Target, the putative RsbS (negative regulator of sigma-B) from Vibrio: MESAITINSLDSTLIASIQVDLTNNVLLGFQQQLLEQIHKRSVDGVLLDLSGVGTLDRTNFEHLRKIIDSVGVMGTTCVLVGLRPGLVCALVELNVNTDGLQTVTSLEQGIELINQRRAGGA

Starting minibinder: SEEAKRQLALILKIIGLNKQHVKILKGRLEEYRAEGDTKESLRKRGKMSKFIKIYEGLVAHYQVIAANI

Structure prediction before any mutation:
């Protein structure tokens, strides 16, 4: 199994850490694992830690975007963590759809965002 | 209190990280402007500005939190 993505849970939040360049096979495996976890338990949010990702091509970003969107359809908040300036520049140059993406710079910020949305201002 | 001081220190660190990202991205935005008003340059400037707005929003968010500690 060539899984380069680890999925850990913290309470009702899944934290997916991506440590290698994303390929189609890596993304298919990730999608299956993530959706299985969301189906098996109550998941309030998913943090995609991209701090280890240096570059993406258009095809792999579009695949990742579909995964993010499917998580949203299931009612789960998905937040991208650690989009470094270099990766932001790459996404700008690829001319891909980044509308509606929620992003923060650290896992701590991501956890706070999910907790605030779950609490609903309580 | 000691806990409030720790929270403030963490929030100020987060603000600093986001400000550093804004500075780097604004530098890149200026490079796109220097390419001239080509279709590609205008497209890149528009997209980069949207990302800069995201990080600036995080700065403003945490600045409000810090001011209320």
């Amino acid at each position: 199994m060539e899984s380069a993505i680890t999925i850990n849970s913290l309470d009702s939040t899944l934290i997916a850490s991506i440590q290698v360049d994303l390929t189609n096979n890596v993304l298919l495996g990730f999608q299956q694992q993530l959706l299985e976890q969301i189906h098996k338990r109550s998941v309030d949010g998913v943090l995609l830690d991209l701090s280890g990702v240096g570059t993406l091509d258009r095809t792999n970003f579009e695949h990742l975007r579909k995964i993010i969107d499917s998580v949203g359809v299931m009612g789960t908040t998905c937040v991208l963590v650690g989009l470094r300036p270099g990766l932001v520049c790459a996404l700008v140059e690829l001319n891909v759809n980044t509308d509606g993406l929620q992003t923060v710079t650290s896992l701590e910020q991501g956890i706070e965002l999910i907790n605030q949305r779950r609490a609903g201002g309580a | 209190s000691e806990e409030a001081k720790r929270q403030l220190a963490l929030i100020l660190k987060i603000i600093g990280l986001n400000k550093q990202h804004v500075k780097i991205l604004k530098g890149r935005l200026e490079e796109y402007r220097a390419e001239g008003d080509t279709k590609e340059s205008l497209r890149k400037r528009g997209k980069m500005s949207k990302f800069i707005k995201i990080y600036e929003g995080l700065v403003a968010h945490y600045q409000v939190i810090a001011a209320n500690i």

All structures and outcomes described here were computed, and no affinity was measured.

## Round 1: K47→Y

Binder K47, in helix 2, lay against target V92 and N95 and hydrogen-bonded to the V96 backbone. The predicted consequence of K47→Y was weakened binding, and the starting design remained the template. The variant could not be placed reliably on the target, possibly because a rigid ring fitted poorly where the flexible lysine had been.

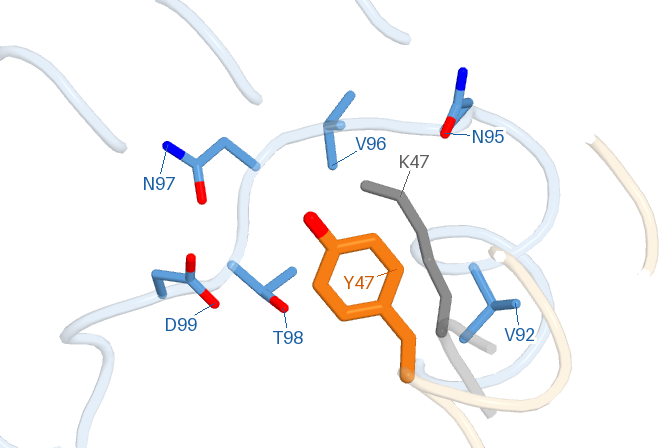
K47→Y, with the old side chain in gray, the new one in orange, and target V92, N95, V96, N97, T98 and D99 in blue. In every panel, a dashed line is a polar contact in that particular model; some don't hold up in repeat predictions, and the text doesn't count them.

## Round 2: Q7→R

Binder Q7, in helix 1, had no consistent contact with the target. As far as predicted binding went, Q7→R was beneficial, and it entered the template. R7 made no consistent contact in this model either, so the contacts did not explain the gain.

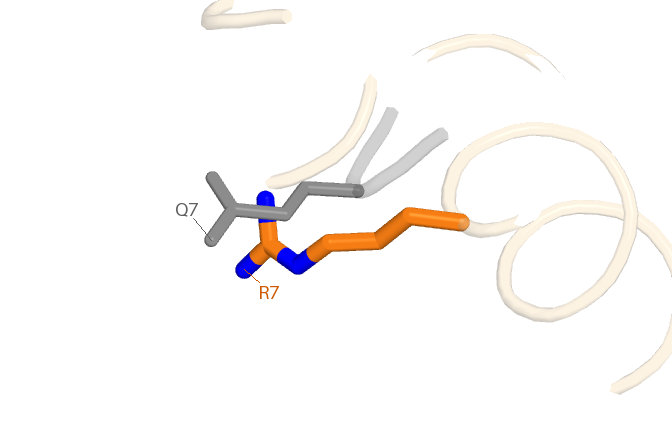
Q7→R, with no target residue near enough to be drawn.

## Round 3: H21→M + K47→A

Binder H21, in helix 1, rested on target P85 and T105, while binder K47 touched target V92 and bonded to the V96 backbone. Under H21→M + K47→A, predicted affinity went up, and both changes were carried forward.

M21 kept the histidine's partners, and A47 retained only target V92. Binder Y55 gained contact with target T103 but lost its hydrogen bond to the target L83 backbone, and binder Y62 lost its bond to target E112. Nonpolar side chains may have suited the proline and valine surfaces better, although neither change was tested alone.

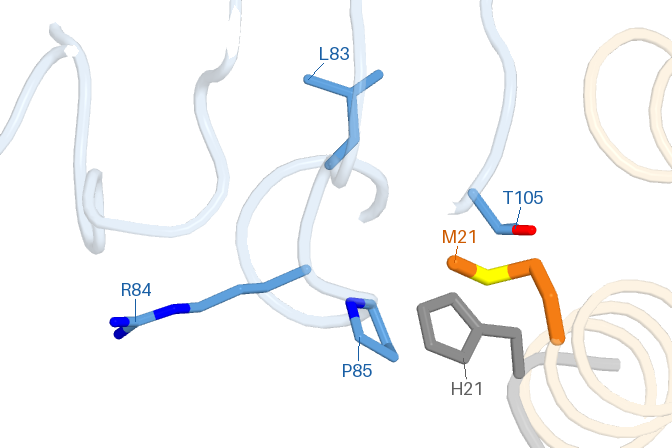
H21→M beside target L83, R84, P85 and T105.

## Round 4: M48→W + F51→L

In binder helix 2, M48 contacted target V88, C89 and V92, and F51 contacted target V88, V92 and T98. Modeling suggested that M48→W + F51→L greatly loosened binding relative to the template, which was retained. No reliable bound arrangement emerged. Enlarging one side chain while shrinking its neighbor probably spoiled the fit to this hydrophobic patch.

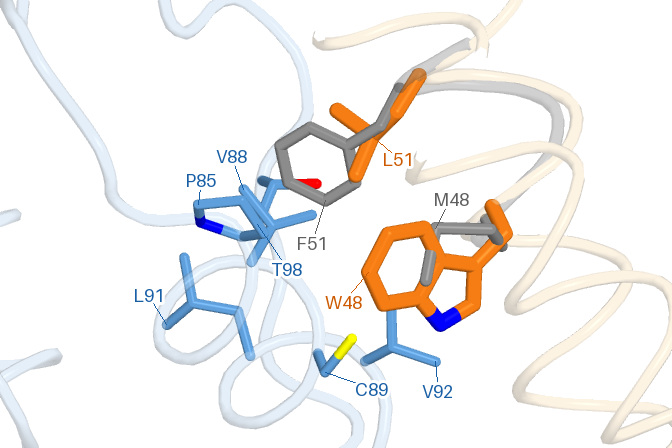
M48→W + F51→L laid onto the template's pose, near target P85, V88, C89, L91, V92 and T98.

## Round 5: F51→M

Binder F51, which spanned target V88, V92 and T98, was next changed alone. The predicted consequence of F51→M was weaker binding, so phenylalanine stayed. M51 reached only target V88, suggesting that the broad ring covered this surface in a way that a slimmer hydrophobic chain could not.

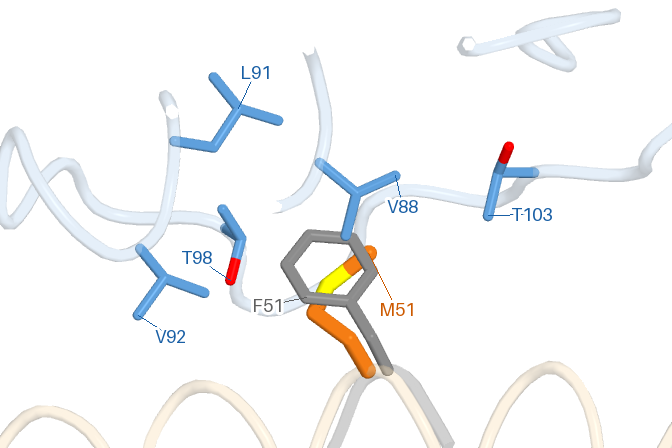
F51→M among target V88, L91, V92, T98 and T103.

## Round 6: A47→I + Y62→F

Binder A47 touched target V92, and binder Y62, further along helix 2, lay against target Q109 and E112. For predicted binding, A47→I + Y62→F was neutral, and the pair was not adopted. I47 still met target V92, while F62 contacted target E112 and L113. The tyrosine hydroxyl appeared dispensable, unless the changes offset each other.

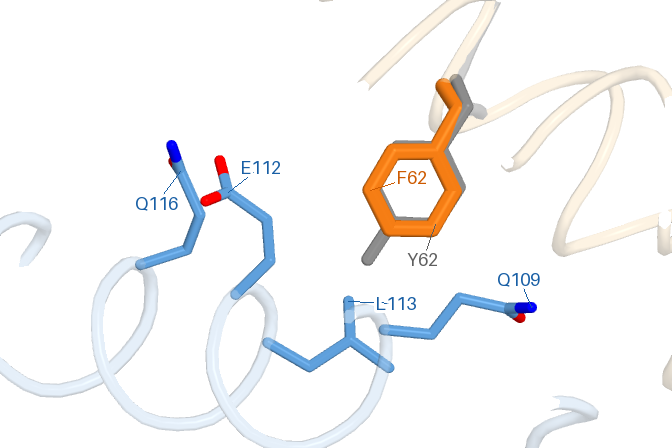
Y62→F beside target Q109, E112, L113 and Q116.

## Round 7: R7→Y

In the current template, binder R7 formed a salt bridge with target E112. Under R7→Y, computed affinity held steady, and arginine was kept. Y7 leaned on the same glutamate and hydrogen-bonded to it, which plausibly compensated for the lost charge pair.

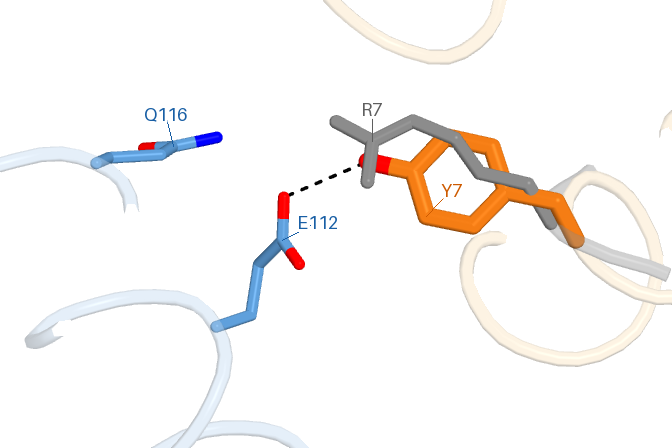
R7→Y near target E112 and Q116.

## Round 8: M48→Y

Binder M48 sat against target V88, C89 and V92. The modeled complex suggested that M48→Y loosened binding, and the template was unchanged.

Y48 kept target C89 and V92 and hydrogen-bonded to E93, but lost V88. Binder Y32 moved from target V92 to E93, and binder R43 lost its bond to the target V92 backbone. Binder M21 exchanged target T105 for V88, while binder L17 picked up T105. The ring may have disturbed the surrounding packing more than its hydrogen bond could repay.

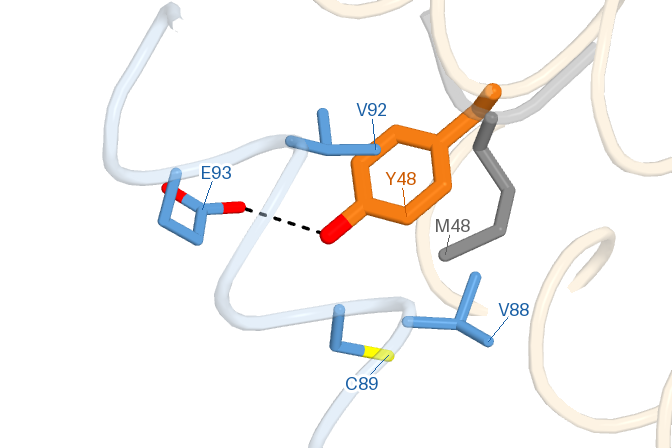
M48→Y against target V88, C89, V92 and E93.

## Round 9: A47→F

Binder A47 contacted only target V92. The computed consequence of A47→F was weakened binding, and alanine was retained.

F47 touched target V92, N95, V96 and T98. Binder Y62 regained its hydrogen bond to target E112, while binder M21 lost target T105. The wider contact did not explain the decline, but together with round 1 the result suggested that an aromatic ring here interfered with how the binder sat.

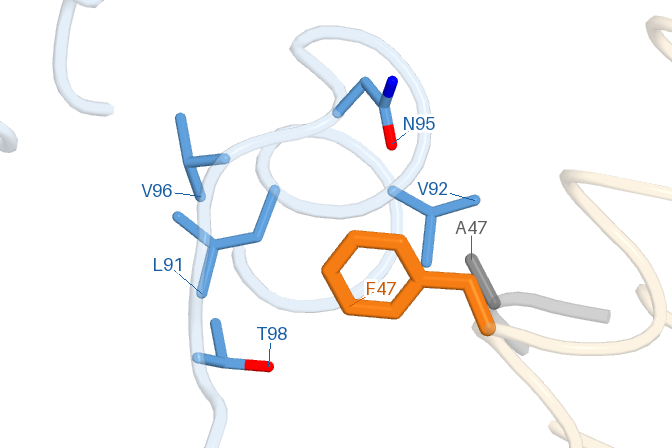
A47→F beside target L91, V92, N95, V96 and T98.

## Round 10: I14→L + Y32→I

In binder helix 1, I14 rested on target Q109, and Y32 touched target V92 and hydrogen-bonded to E93. As far as modeled binding went, I14→L + Y32→I was detrimental, and it was set aside. L14 only grazed target S106, and I32 had no lasting partner. Both positions lost their earlier contacts, so either could have been responsible.

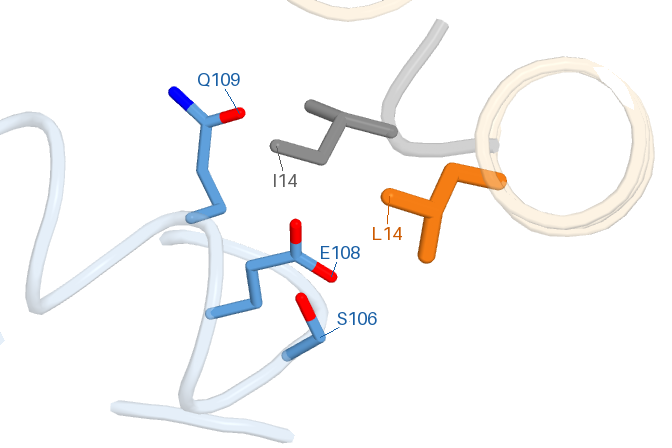
I14→L near target S106, E108 and Q109.

## Round 11: R28→I + A47→E

Binder R28, in helix 1, contacted target C89, and binder A47 contacted target V92. Under R28→I + A47→E, expected affinity stayed about level, and the template stood. Each new side chain kept its predecessor's partner, although binder M48 lost target C89. This round alone could not distinguish two neutral changes from opposing ones.

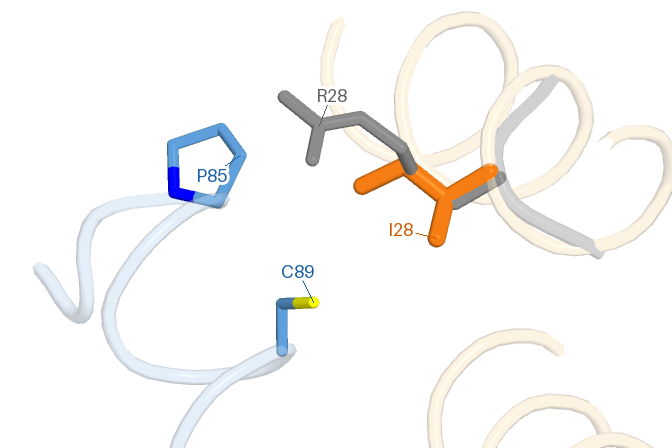
R28→I beside target P85 and C89.

## Round 12: N18→H + M21→S

In binder helix 1, N18 hydrogen-bonded to target Q109, and M21 covered target P85 and T105. Modeling suggested that N18→H + M21→S loosened binding sharply, and neither change was kept. The variant had no dependable placement on the target. Serine may have left the proline uncovered, histidine may have disrupted the hydrogen bond, or both.

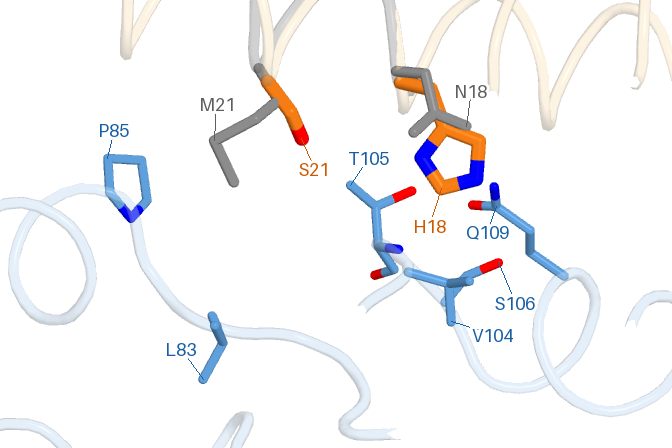
N18→H + M21→S laid onto the template's pose, near target L83, P85, V104, T105, S106 and Q109.

## Round 13: R7→H + L25→M

Binder R7 paired with target E112, and binder L25, also in helix 1, lay on target P85 and V88. The predicted consequence of R7→H + L25→M was weakened binding, and the pair was dropped. H7 made no persistent contact, and M25 only brushed target V88. The cost could have come from the lost salt bridge, the looser hydrophobic packing, or both.

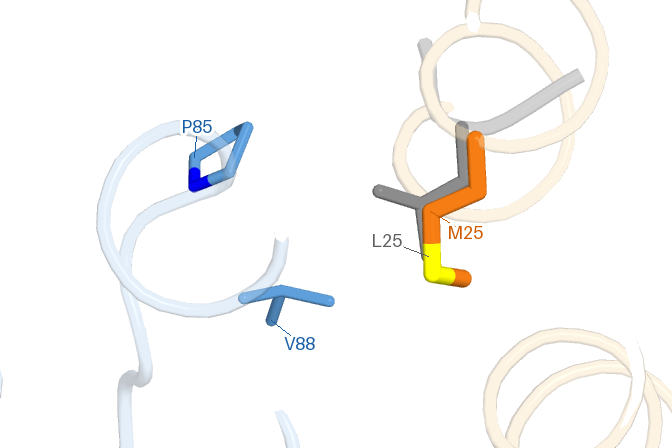
L25→M beside target P85 and V88.

## Round 14: R28→I

Binder R28, which touched target C89, was now changed alone. For predicted binding, R28→I was beneficial, and it joined the template.

I28 kept target C89, while binder M21 lost target T105 and binder M48 lost target C89. These contacts did not account for the gain, although a compact nonpolar side chain may have suited the cysteine better. Comparison with round 11 implied that A47→E had cancelled the benefit, perhaps by placing a charge against target V92.

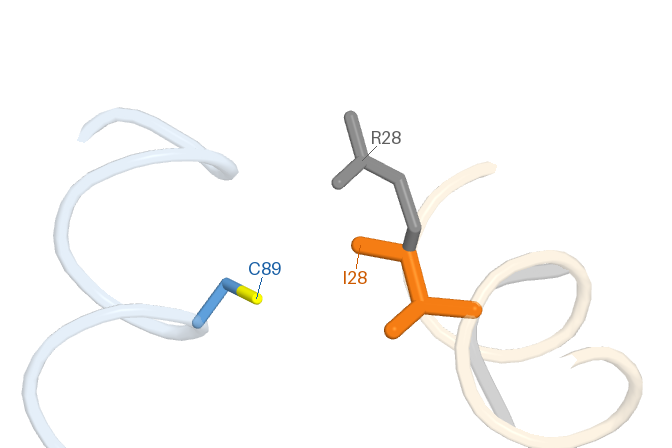
R28→I next to target C89.

## Round 15: K50→N

Binder K50, in helix 2, formed a salt bridge with D99 in a target loop. Under K50→N, predicted affinity held steady, and lysine was retained. N50 had no regular partner, so the bridge apparently contributed little, as is common for charge pairs exposed to water.

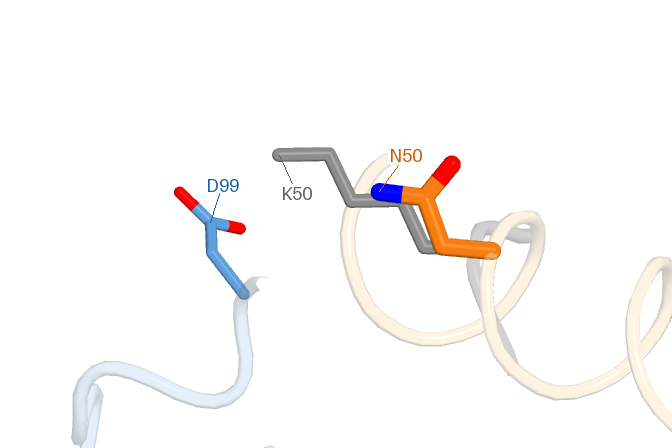
K50→N near target D99.

## Round 16: M48→Q

Binder M48 now contacted target V88 and V92. The modeled complex suggested that M48→Q loosened binding, so methionine stayed. Q48 only skimmed target V88, C89 and V92, and binder Y32 lost its hydrogen bond to target E93. Because glutamine resembles methionine in size, its polarity was the likely mismatch with this patch.

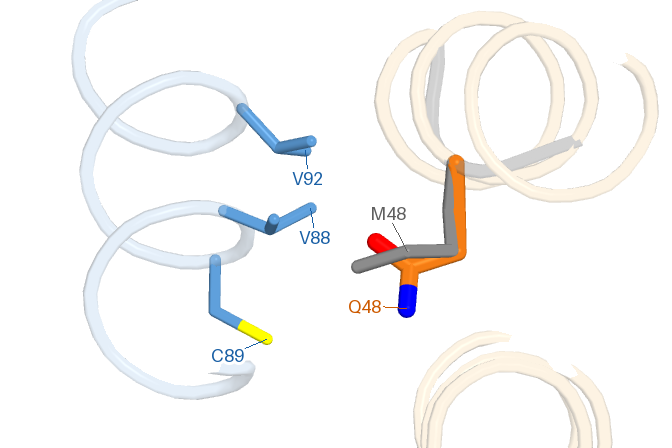
M48→Q beside target V88, C89 and V92.

## Round 17: I28→N + I65→F

Binder I28 rested on target C89, while binder I65, late in helix 2, made marginal contact with target Q116. The computed consequence of I28→N + I65→F was weaker binding, and the template was kept.

N28 still met target C89, and F65 settled against target Q116. Binder M21 and M48 regained target T105 and C89, respectively. The added contacts left the decline unexplained. A polar amide beside the cysteine was one possible cause, but the changes were not separated.

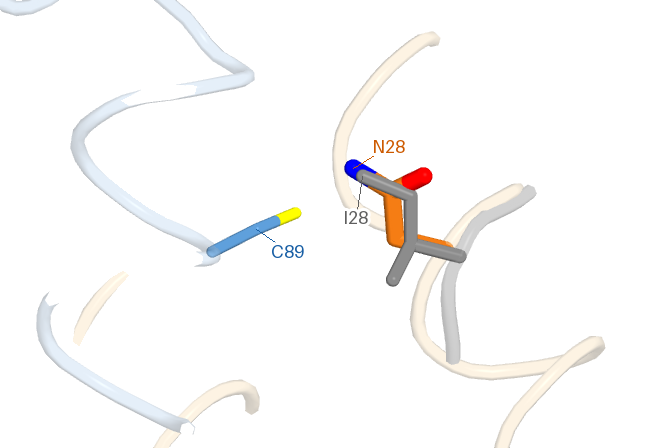
I28→N next to target C89.

## Round 18: L17→E + L58→A

Binder L17, in helix 1, only grazed target T105 and S106, and binder L58, in helix 2, lay against target V104. As far as predicted binding went, L17→E + L58→A was beneficial, and both changes were adopted.

E17 rested on target T105 and hydrogen-bonded to it and to S106, whereas A58 just brushed target Q109. Binder H61 gained a hydrogen bond to target Q116, and binder Y32 lost its bond to target E93. A carboxylate plausibly suited the hydroxyl-bearing loop better than leucine, though the smaller alanine may also have helped the binder settle.

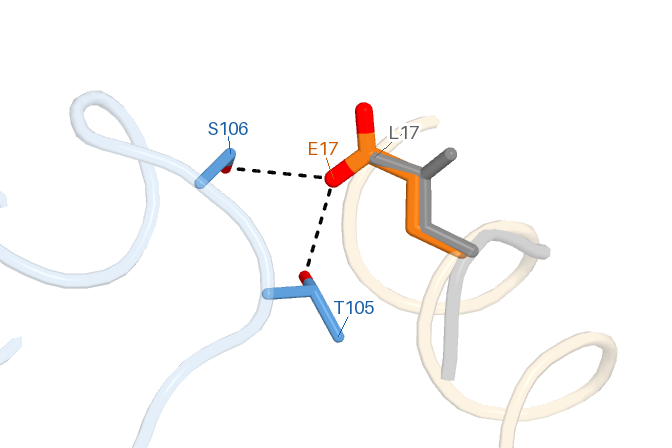
L17→E beside target T105 and S106.

## Final design

The best design carried Q7→R + L17→E + H21→M + R28→I + K47→A + L58→A. It ranked far above the start in predicted binding, and its interface was modeled with confidence.

Final sequence: SEEAKRRLALILKIIGENKQMVKILKGILEEYRAEGDTKESLRKRGAMSKFIKIYEGAVAHYQVIAANI

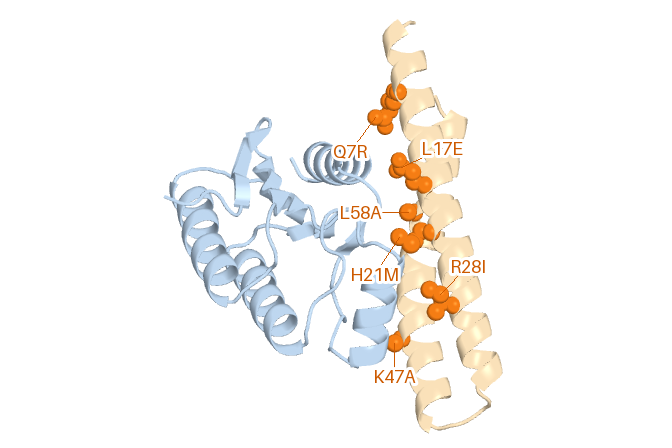
The whole final complex, with the target in pale blue, the binder in pale orange, and side chains that differ from the start as orange spheres.

## What the predictions favored

The predictions favored close nonpolar coverage of the target helix bearing P85, V88, C89 and V92, supplied by binder M21, I24, L25, I28, Y32, M48 and F51. Single changes gave the clearest evidence, supporting isoleucine over arginine at binder position 28, a flexible hydrophobic chain at 48 and an aromatic ring at 51. Position 47 accommodated alanine and, in a paired change, isoleucine.

On the target's polar surface, the favored design offered hydrogen-bonding or oppositely charged partners. Binder E17 met target T105 and S106, binder N18 met target T105 and Q109, and binder R7 met target E112, where tyrosine served about equally well. The salt bridge from binder K50 appeared optional.

The predictions argued against aromatic rings, and probably glutamate, at binder position 47, tyrosine or glutamine at 48, and methionine at 51. The pairs M48→W + F51→L and N18→H + M21→S were the most strongly disfavored. Side chains matched to the local shape and polarity generally fared better than those that merely touched more of the target.